A nanobody against a DUF465 domain protein

The starting design is a nanobody modelled against a mostly helical surface of a DUF465 domain-containing protein from a Gammaproteobacteria bacterium, which it meets with both its loops and its framework. All structures and binding outcomes here are computer predictions, with nothing measured. Residues are numbered sequentially along each chain, without an antibody numbering scheme.

Target: MLEQTETEQQLERLRVEHRDLDEIVDILIKSGHQDEMRIQRLKKKKLRLRDQIARLESSQSLQADA

Starting nanobody: QVQLQESGGGLVEAGGSLRLSCLGSGLTIIIELMGWFRQAPGKEREFVASISWESGRTNYADSVKGRFTISRDNAKNTVYLQMSSLKPEDTAVYYCAGLLMTDRVVWGQGTQVTVSS

Structure prediction before any mutation:
Amino acid sequence: MLEQTETEQQLERLRVEHRDLDEIVDILIKSGHQDEMRIQRLKKKKLRLRDQIARLESSQSLQADA
Amino acid sequence: QVQLQESGGGLVEAGGSLRLSCLGSGLTIIIELMGWFRQAPGKEREFVASISWESGRTNYADSVKGRFTISRDNAKNTVYLQMSSLKPEDTAVYYCAGLLMTDRVVWGQGTQVTVSS
């Protein structure tokens, strides 16, 4: 019960963070923003967040099958 | 927690000027990049201007170059957008956003700018 609530809260935080980052990266790329190193760093973080979200979602699916 | 608060929006006649302010609170010294974005009804949010905190390097969208100026006040952790020669096409909700040194993004709640002809 408490572990599921904490996992759900963490997922929501990660999803919000990923969404905000995805939006700003997309906007910066479309505008022709010239700081390529910053853009690449942000893209890497976006991938890490996506992977973290996927792992936690898989953990929830396995619990639901039990 | 870091919060951004925009102010200075309003109604202005075409050709007029307006100055937006974005006050950062909570974790002001960890900001890497500050910027202004805008969203008109039915359109996607678009980039307007940005300023790097350490270097002071600025970037502008082509649609606002020569009319808008971004600046900062390091002592107040405040970023400004001076808008001049305003056009009806500049009508939008203007958002401040900050990129923290942790690569987290913080958005403000937005301030409405309406340019009448």

The nanobody's framework residues Phe37 and Phe47 cover the target's Ile24, Ile27, Leu28 and Ser31, while its Glu44 and Arg45 pair with the target's Lys30 and Glu23. Its CDR1 faces the target's Arg38 and Arg41, and its CDR3 reaches from the target's Glu17 to Lys45. Each trial mutates the incumbent, the best design so far, and is compared with it.

Trial 1, V105F in CDR3, is expected to reduce affinity. The binder's Val105 lies against the target's Asp20, Leu21 and Ile24, whereas the variant has no reliable placement. An aromatic ring may be too bulky for this stretch of helix.

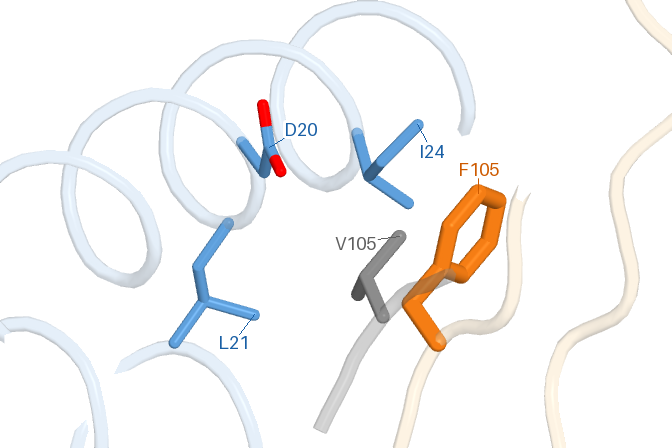
V105F beside target Asp20, Leu21 and Ile24, with the old side chain gray, the new one orange and target residues blue. Each close-up shows one of several predicted models, with close polar atoms joined by dashes; the text goes by what most predictions agree on, which may be fewer bonds.

Trial 2, L33A in CDR1, brings a large predicted loss of affinity. The binder's Leu33 rests on the target's Arg38, whose long stem offers nonpolar surface. Alanine probably cannot reach it, and no convincing complex emerges.

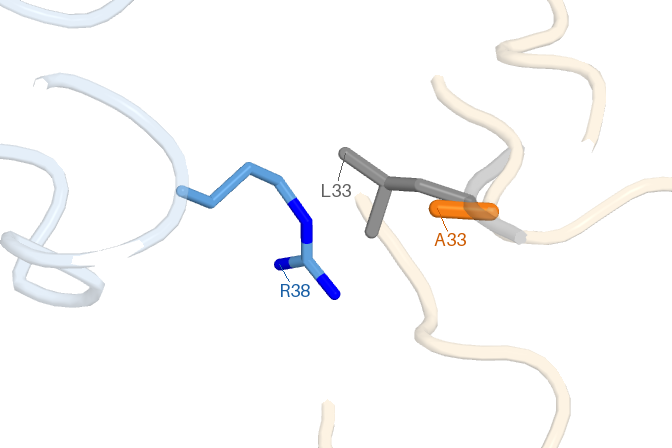
L33A laid onto the earlier pose, near target Arg38.

Trial 3, E32D in CDR1, is expected to enhance affinity and becomes the incumbent. The binder's Asp32 keeps the glutamate's salt bridges to the target's Arg38 and Arg41, while its Asn59 and Trp107 lose their packing on the target's His33 and Asp20. These contacts do not explain the gain, though a shorter acid may give up less freedom on binding.

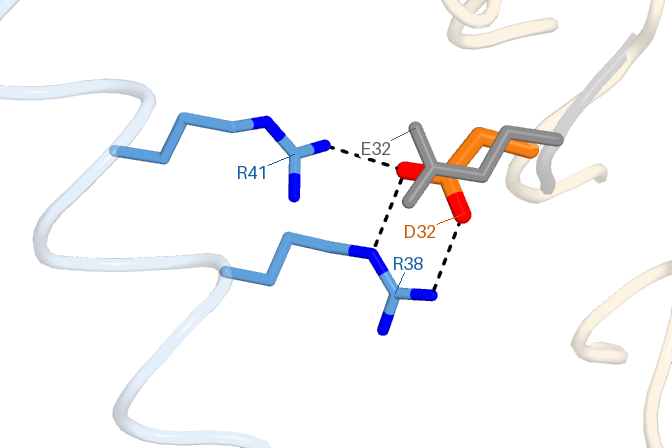
E32D with target Arg38 and Arg41.

In trial 4, L33N, predicted affinity falls sharply. The incumbent's Leu33 touches the target's His33 and Arg38, but the variant finds no dependable pose. A polar amide is presumably a poor substitute for leucine's hydrocarbon surface.

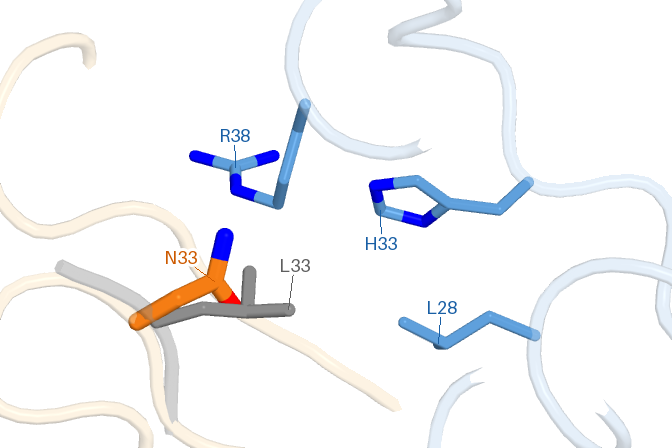
L33N laid onto the earlier pose, near target Leu28, His33 and Arg38.

Trial 5, D103L in CDR3, is expected to weaken binding. Like the binder's Asp103, leucine lies against the target's Arg41, Leu42 and Lys45, and it adds a backbone hydrogen bond to Lys45. The salt bridge to Arg41 disappears, however, suggesting that charge matters more here than nonpolar bulk.

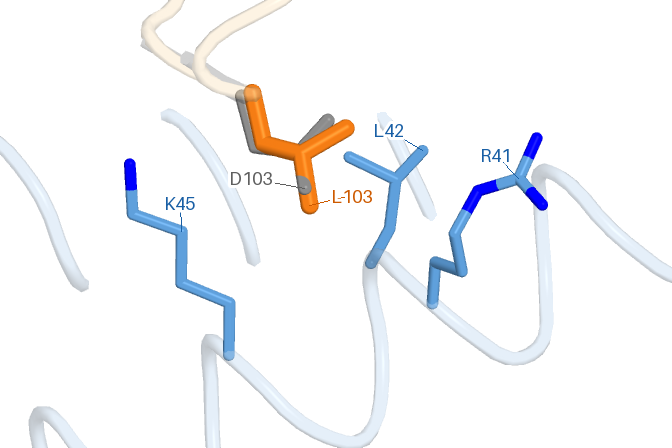
D103L with target Arg41, Leu42 and Lys45.

For trial 6, D32L+D103S, the prediction is much weaker binding. The binder loses both acids that pair with the target's Arg41, including its partner for Arg38, and cannot be placed with confidence. Uncompensated positive charge is a likely cause, though the mutations' shares are unknown.

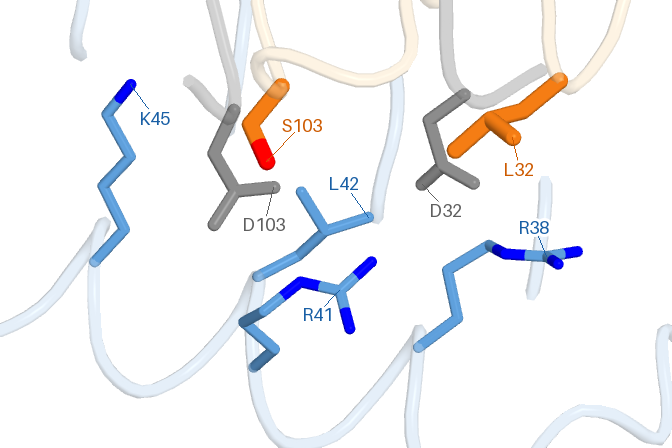
D32L+D103S with target Arg38, Arg41, Leu42 and Lys45.

Trial 7, L33I+R104K, is expected to reduce affinity greatly. In the incumbent, Leu33 meets the target's His33 and Arg38, and Arg104 in CDR3 lies against the target's Glu17. Both mutations conserve chemical character, yet no trustworthy pose results, so shape may matter at either site.

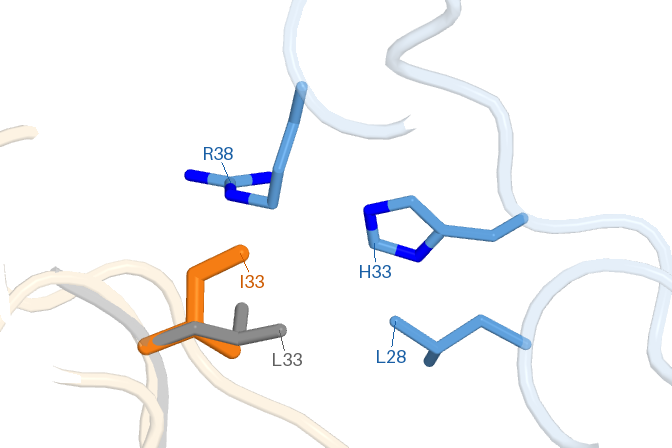
L33I laid onto the earlier pose, near target Leu28, His33 and Arg38.

Trial 8, L99I+V105A in CDR3, is expected to enhance affinity and is carried forward with E32D. The binder's residue 99 keeps the target's Leu42 and exchanges Arg38 for Ile24, while Ala105 releases Ile24 and keeps Asp20 and Leu21. The binder's Phe37 and Phe47 gain packing on the target's Leu28, and its Arg45 on Ile27. The reshaped loop may let the framework settle closer, but neither mutation can be credited alone.

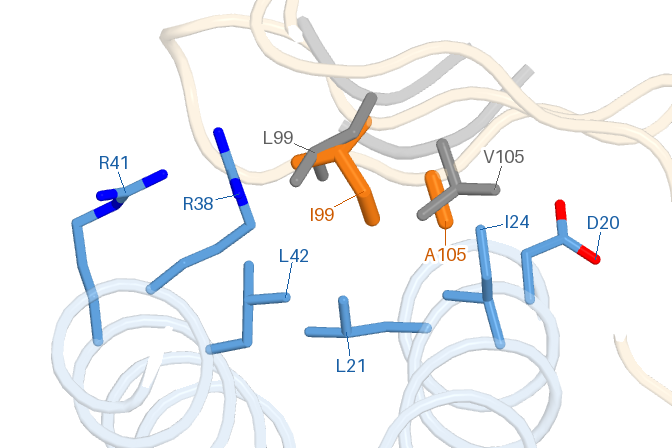
L99I+V105A with target Asp20, Leu21, Ile24, Arg38, Arg41 and Leu42.

Trial 9, D32R+D103Y, carries a steep predicted drop in affinity. The binder's acids facing the target's Arg38 and Arg41 give way to a positive charge and a large ring, and the placement becomes uncertain. Lost salt bridges and repulsion could both contribute.

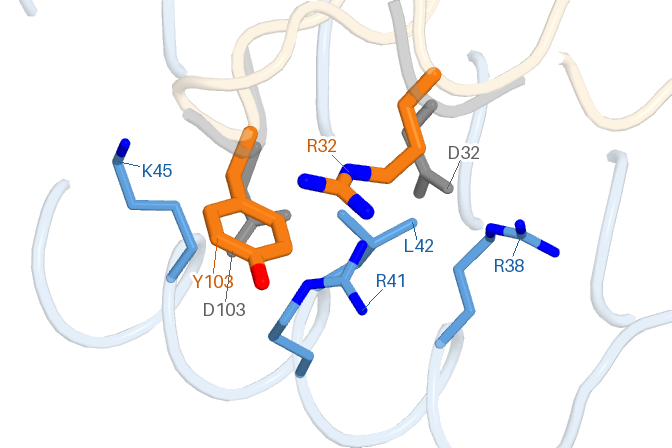
D32R+D103Y laid onto the earlier pose, near target Arg38, Arg41, Leu42 and Lys45.

With trial 10, L33M+I99R, affinity is expected to fall substantially. The incumbent's Leu33 rests on the target's Arg38, and its Ile99 on Ile24 and Leu42; the variant has no credible pose. Arginine may be ill suited to a nonpolar site beside basic residues, although methionine could also be responsible.

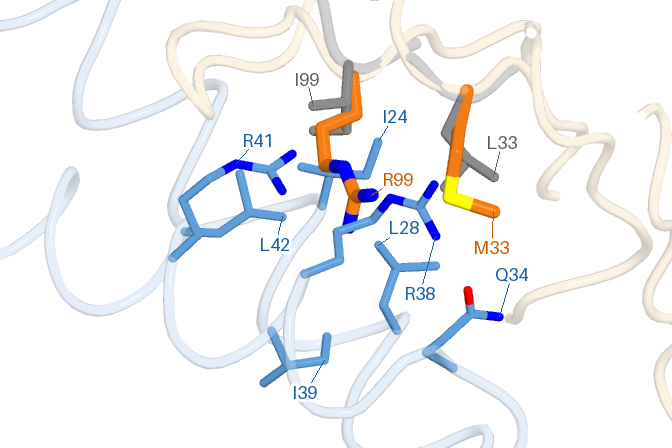
L33M+I99R laid onto the earlier pose, near target Ile24, Leu28, Arg38 and Leu42.

Trial 11, G98K in CDR3, is predicted to bind far less tightly. The binder's Gly98 only grazes the target's Ile24, and lysine makes no lasting contact with the target. The contacts leave so large a loss unexplained.

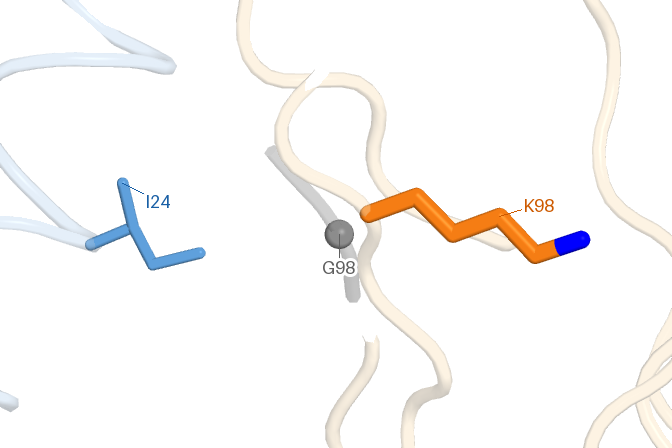
G98K near target Ile24.

Trial 12, L33E, is expected to reduce affinity severely. The binder's Glu33 replaces packing on the target's Arg38 with salt bridges to Arg38 and Arg41, and its Asp32 trades Arg38 for the target's Lys45. The binder's Ser50 and Ile99 gain contacts, but its Phe37 leaves the target's Ile24 and its Arg45 no longer pairs with Glu23. The new charge pairs seem to come at the expense of the wider fit.

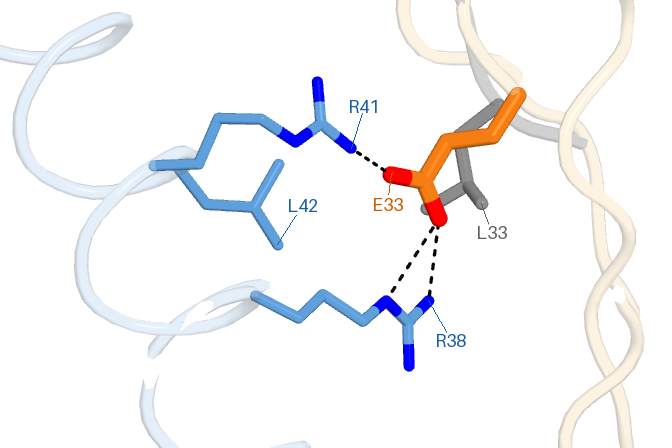
L33E with target Arg38, Arg41 and Leu42, the old binder laid onto the new pose.

In trial 13, I99L+A105P, expected affinity drops markedly. The binder's Leu99 still meets the target's Ile24 and Leu42, Pro105 adds Glu17 to Asp20 and Leu21, and Asp103 gains a backbone hydrogen bond to Lys45. However, the binder's Phe37 loses the target's Ile24 and Leu28, and its Arg104 loses Glu17. The altered loop, perhaps constrained by proline, may unseat the framework.

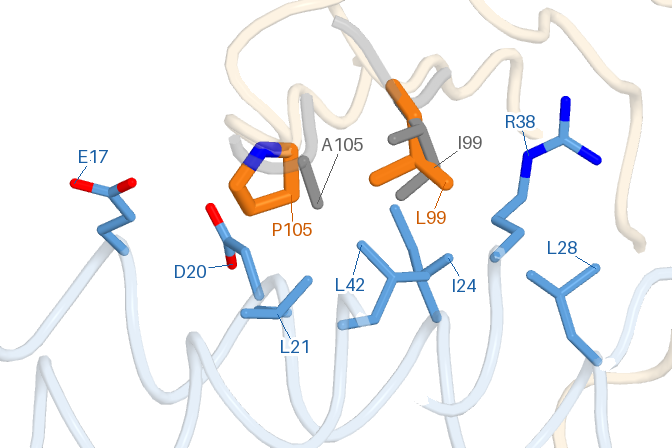
I99L+A105P with target Glu17, Asp20, Leu21, Ile24 and Leu42.

Trial 14, D32S+R104Y, gives much lower predicted affinity. The binder's Ser32 offers a hydrogen bond to the target's Arg38 in place of the salt bridges to Arg38 and Arg41, while Tyr104 stays against Glu17. New polar contacts elsewhere, including a salt bridge from the binder's Glu54 to Arg38, apparently do not compensate. Either mutation may contribute.

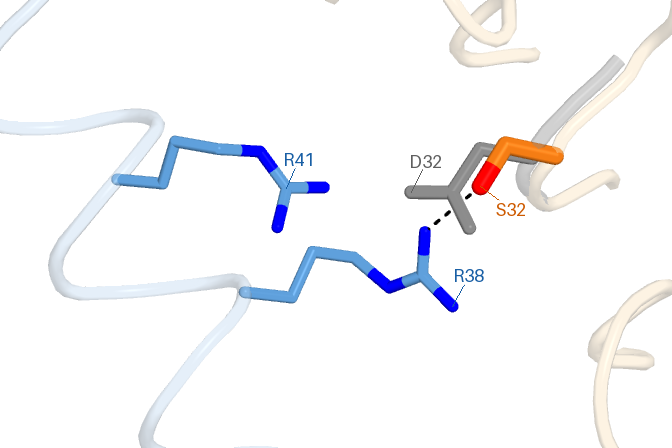
D32S with target Arg38 and Arg41.

Trial 15, I99M, is expected to reduce affinity considerably. Methionine keeps the isoleucine's contacts with the target's Ile24 and Leu42 and also reaches Leu21, so lost contacts are not the explanation. A flexible, unbranched chain may hold the loop less firmly.

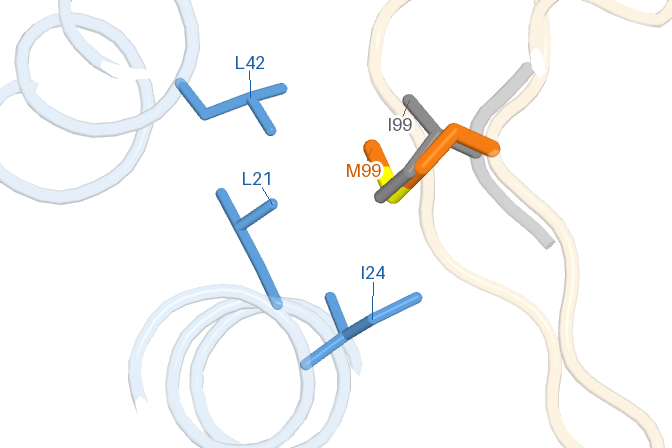
I99M with target Leu21, Ile24 and Leu42.

For trial 16, I99L+R104L, predicted affinity declines. The binder's Leu99 keeps the target's Leu42 but turns from Ile24 to Arg38, and Leu104 touches the target's Glu17 without offering an opposite charge. Either change could account for the loss.

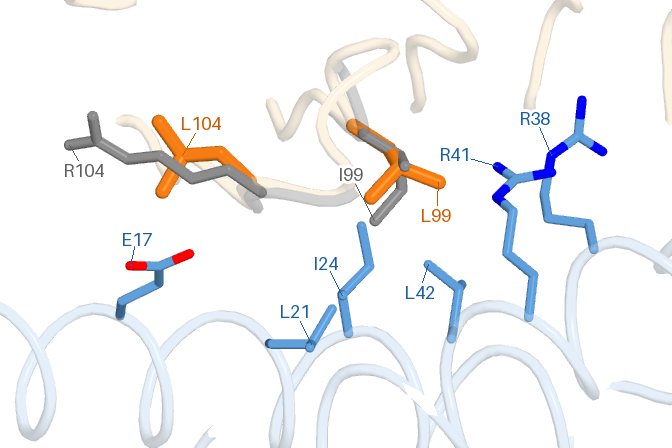
I99L+R104L with target Glu17, Ile24, Arg38 and Leu42.

Trial 17, I99D+D103I, is expected to weaken binding drastically, and no reliable complex is obtained. The binder gains an acid where it met the target's nonpolar Ile24 and Leu42, and loses one where it paired with Arg41. Both sites plausibly receive mismatched chemistry.

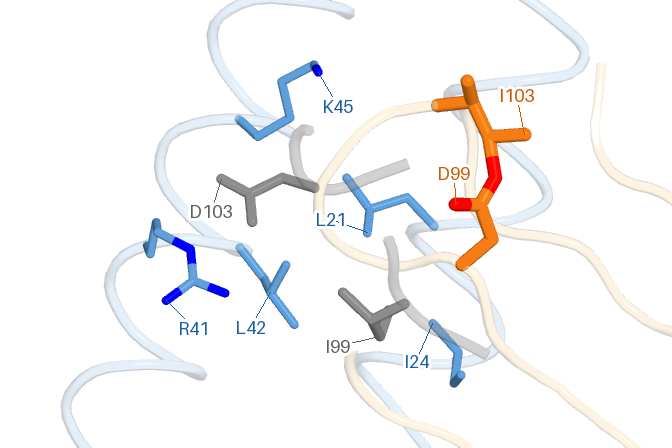
I99D+D103I laid onto the earlier pose, near target Ile24, Arg41, Leu42 and Lys45.

Trial 18, L33E+G98Y, is expected to reduce affinity. The binder's Glu33 keeps the packing on the target's Arg38 and adds a salt bridge to it, and Ala105 reaches the target's Ile24. Tyr98 has no stable target contact where glycine brushed Ile24. The loss is milder than with L33E alone, so tyrosine may help indirectly, though the contacts do not show how.

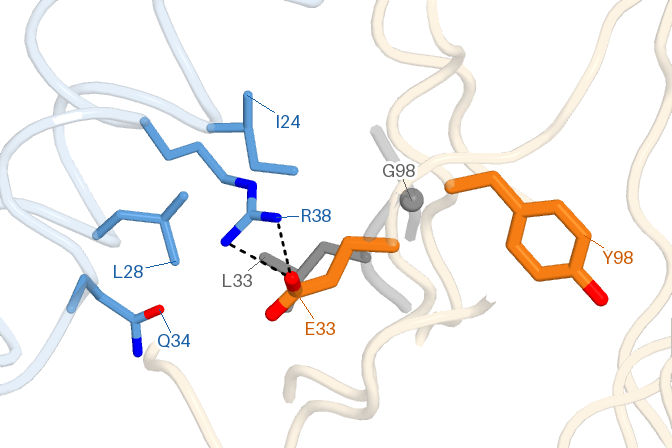
L33E+G98Y with target Ile24, Leu28, Gln34 and Arg38.

The best design overall is that of trial 8, E32D+L99I+V105A. It is expected to bind much more strongly than the starting nanobody, although its modelled interface is only moderately certain.

Final nanobody: QVQLQESGGGLVEAGGSLRLSCLGSGLTIIIDLMGWFRQAPGKEREFVASISWESGRTNYADSVKGRFTISRDNAKNTVYLQMSSLKPEDTAVYYCAGILMTDRAVWGQGTQVTVSS

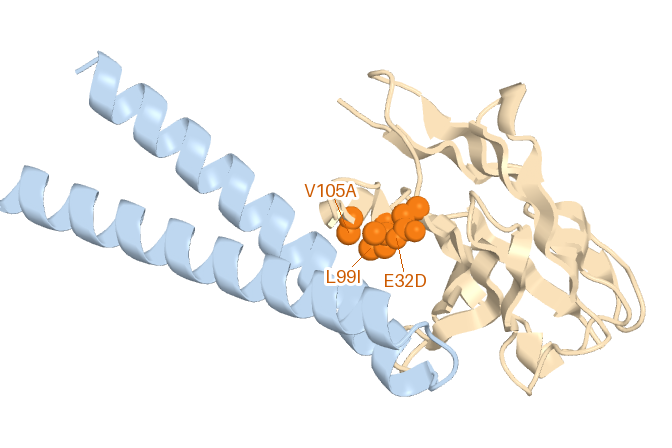
The final complex, with the target pale blue, the binder pale orange and the changed side chains as orange spheres.

The predictions favor a binder that covers the target's nonpolar Ile24, Ile27, Leu28 and Leu42 and answers the charges around them. On the binder, this means aspartates at 32 and 103 facing the target's Arg38 and Arg41, leucine at 33 against Arg38, and isoleucine at 99 together with a small alanine at 105. The binder's Gly98 and Arg104 remain, though the evidence for them is less clear. Its Phe37, Phe47 and Trp107 supply aromatic packing and its Glu44 and Arg45 supply salt bridges, but none of these is tested by mutation.

The predictions disfavor removing either aspartate, replacing Leu33, putting lysine at 98, placing a charged or long flexible chain at 99, or putting a ring at 105. Extra contacts at the mutated site are a poor guide on this target, especially when the framework loses its hold elsewhere.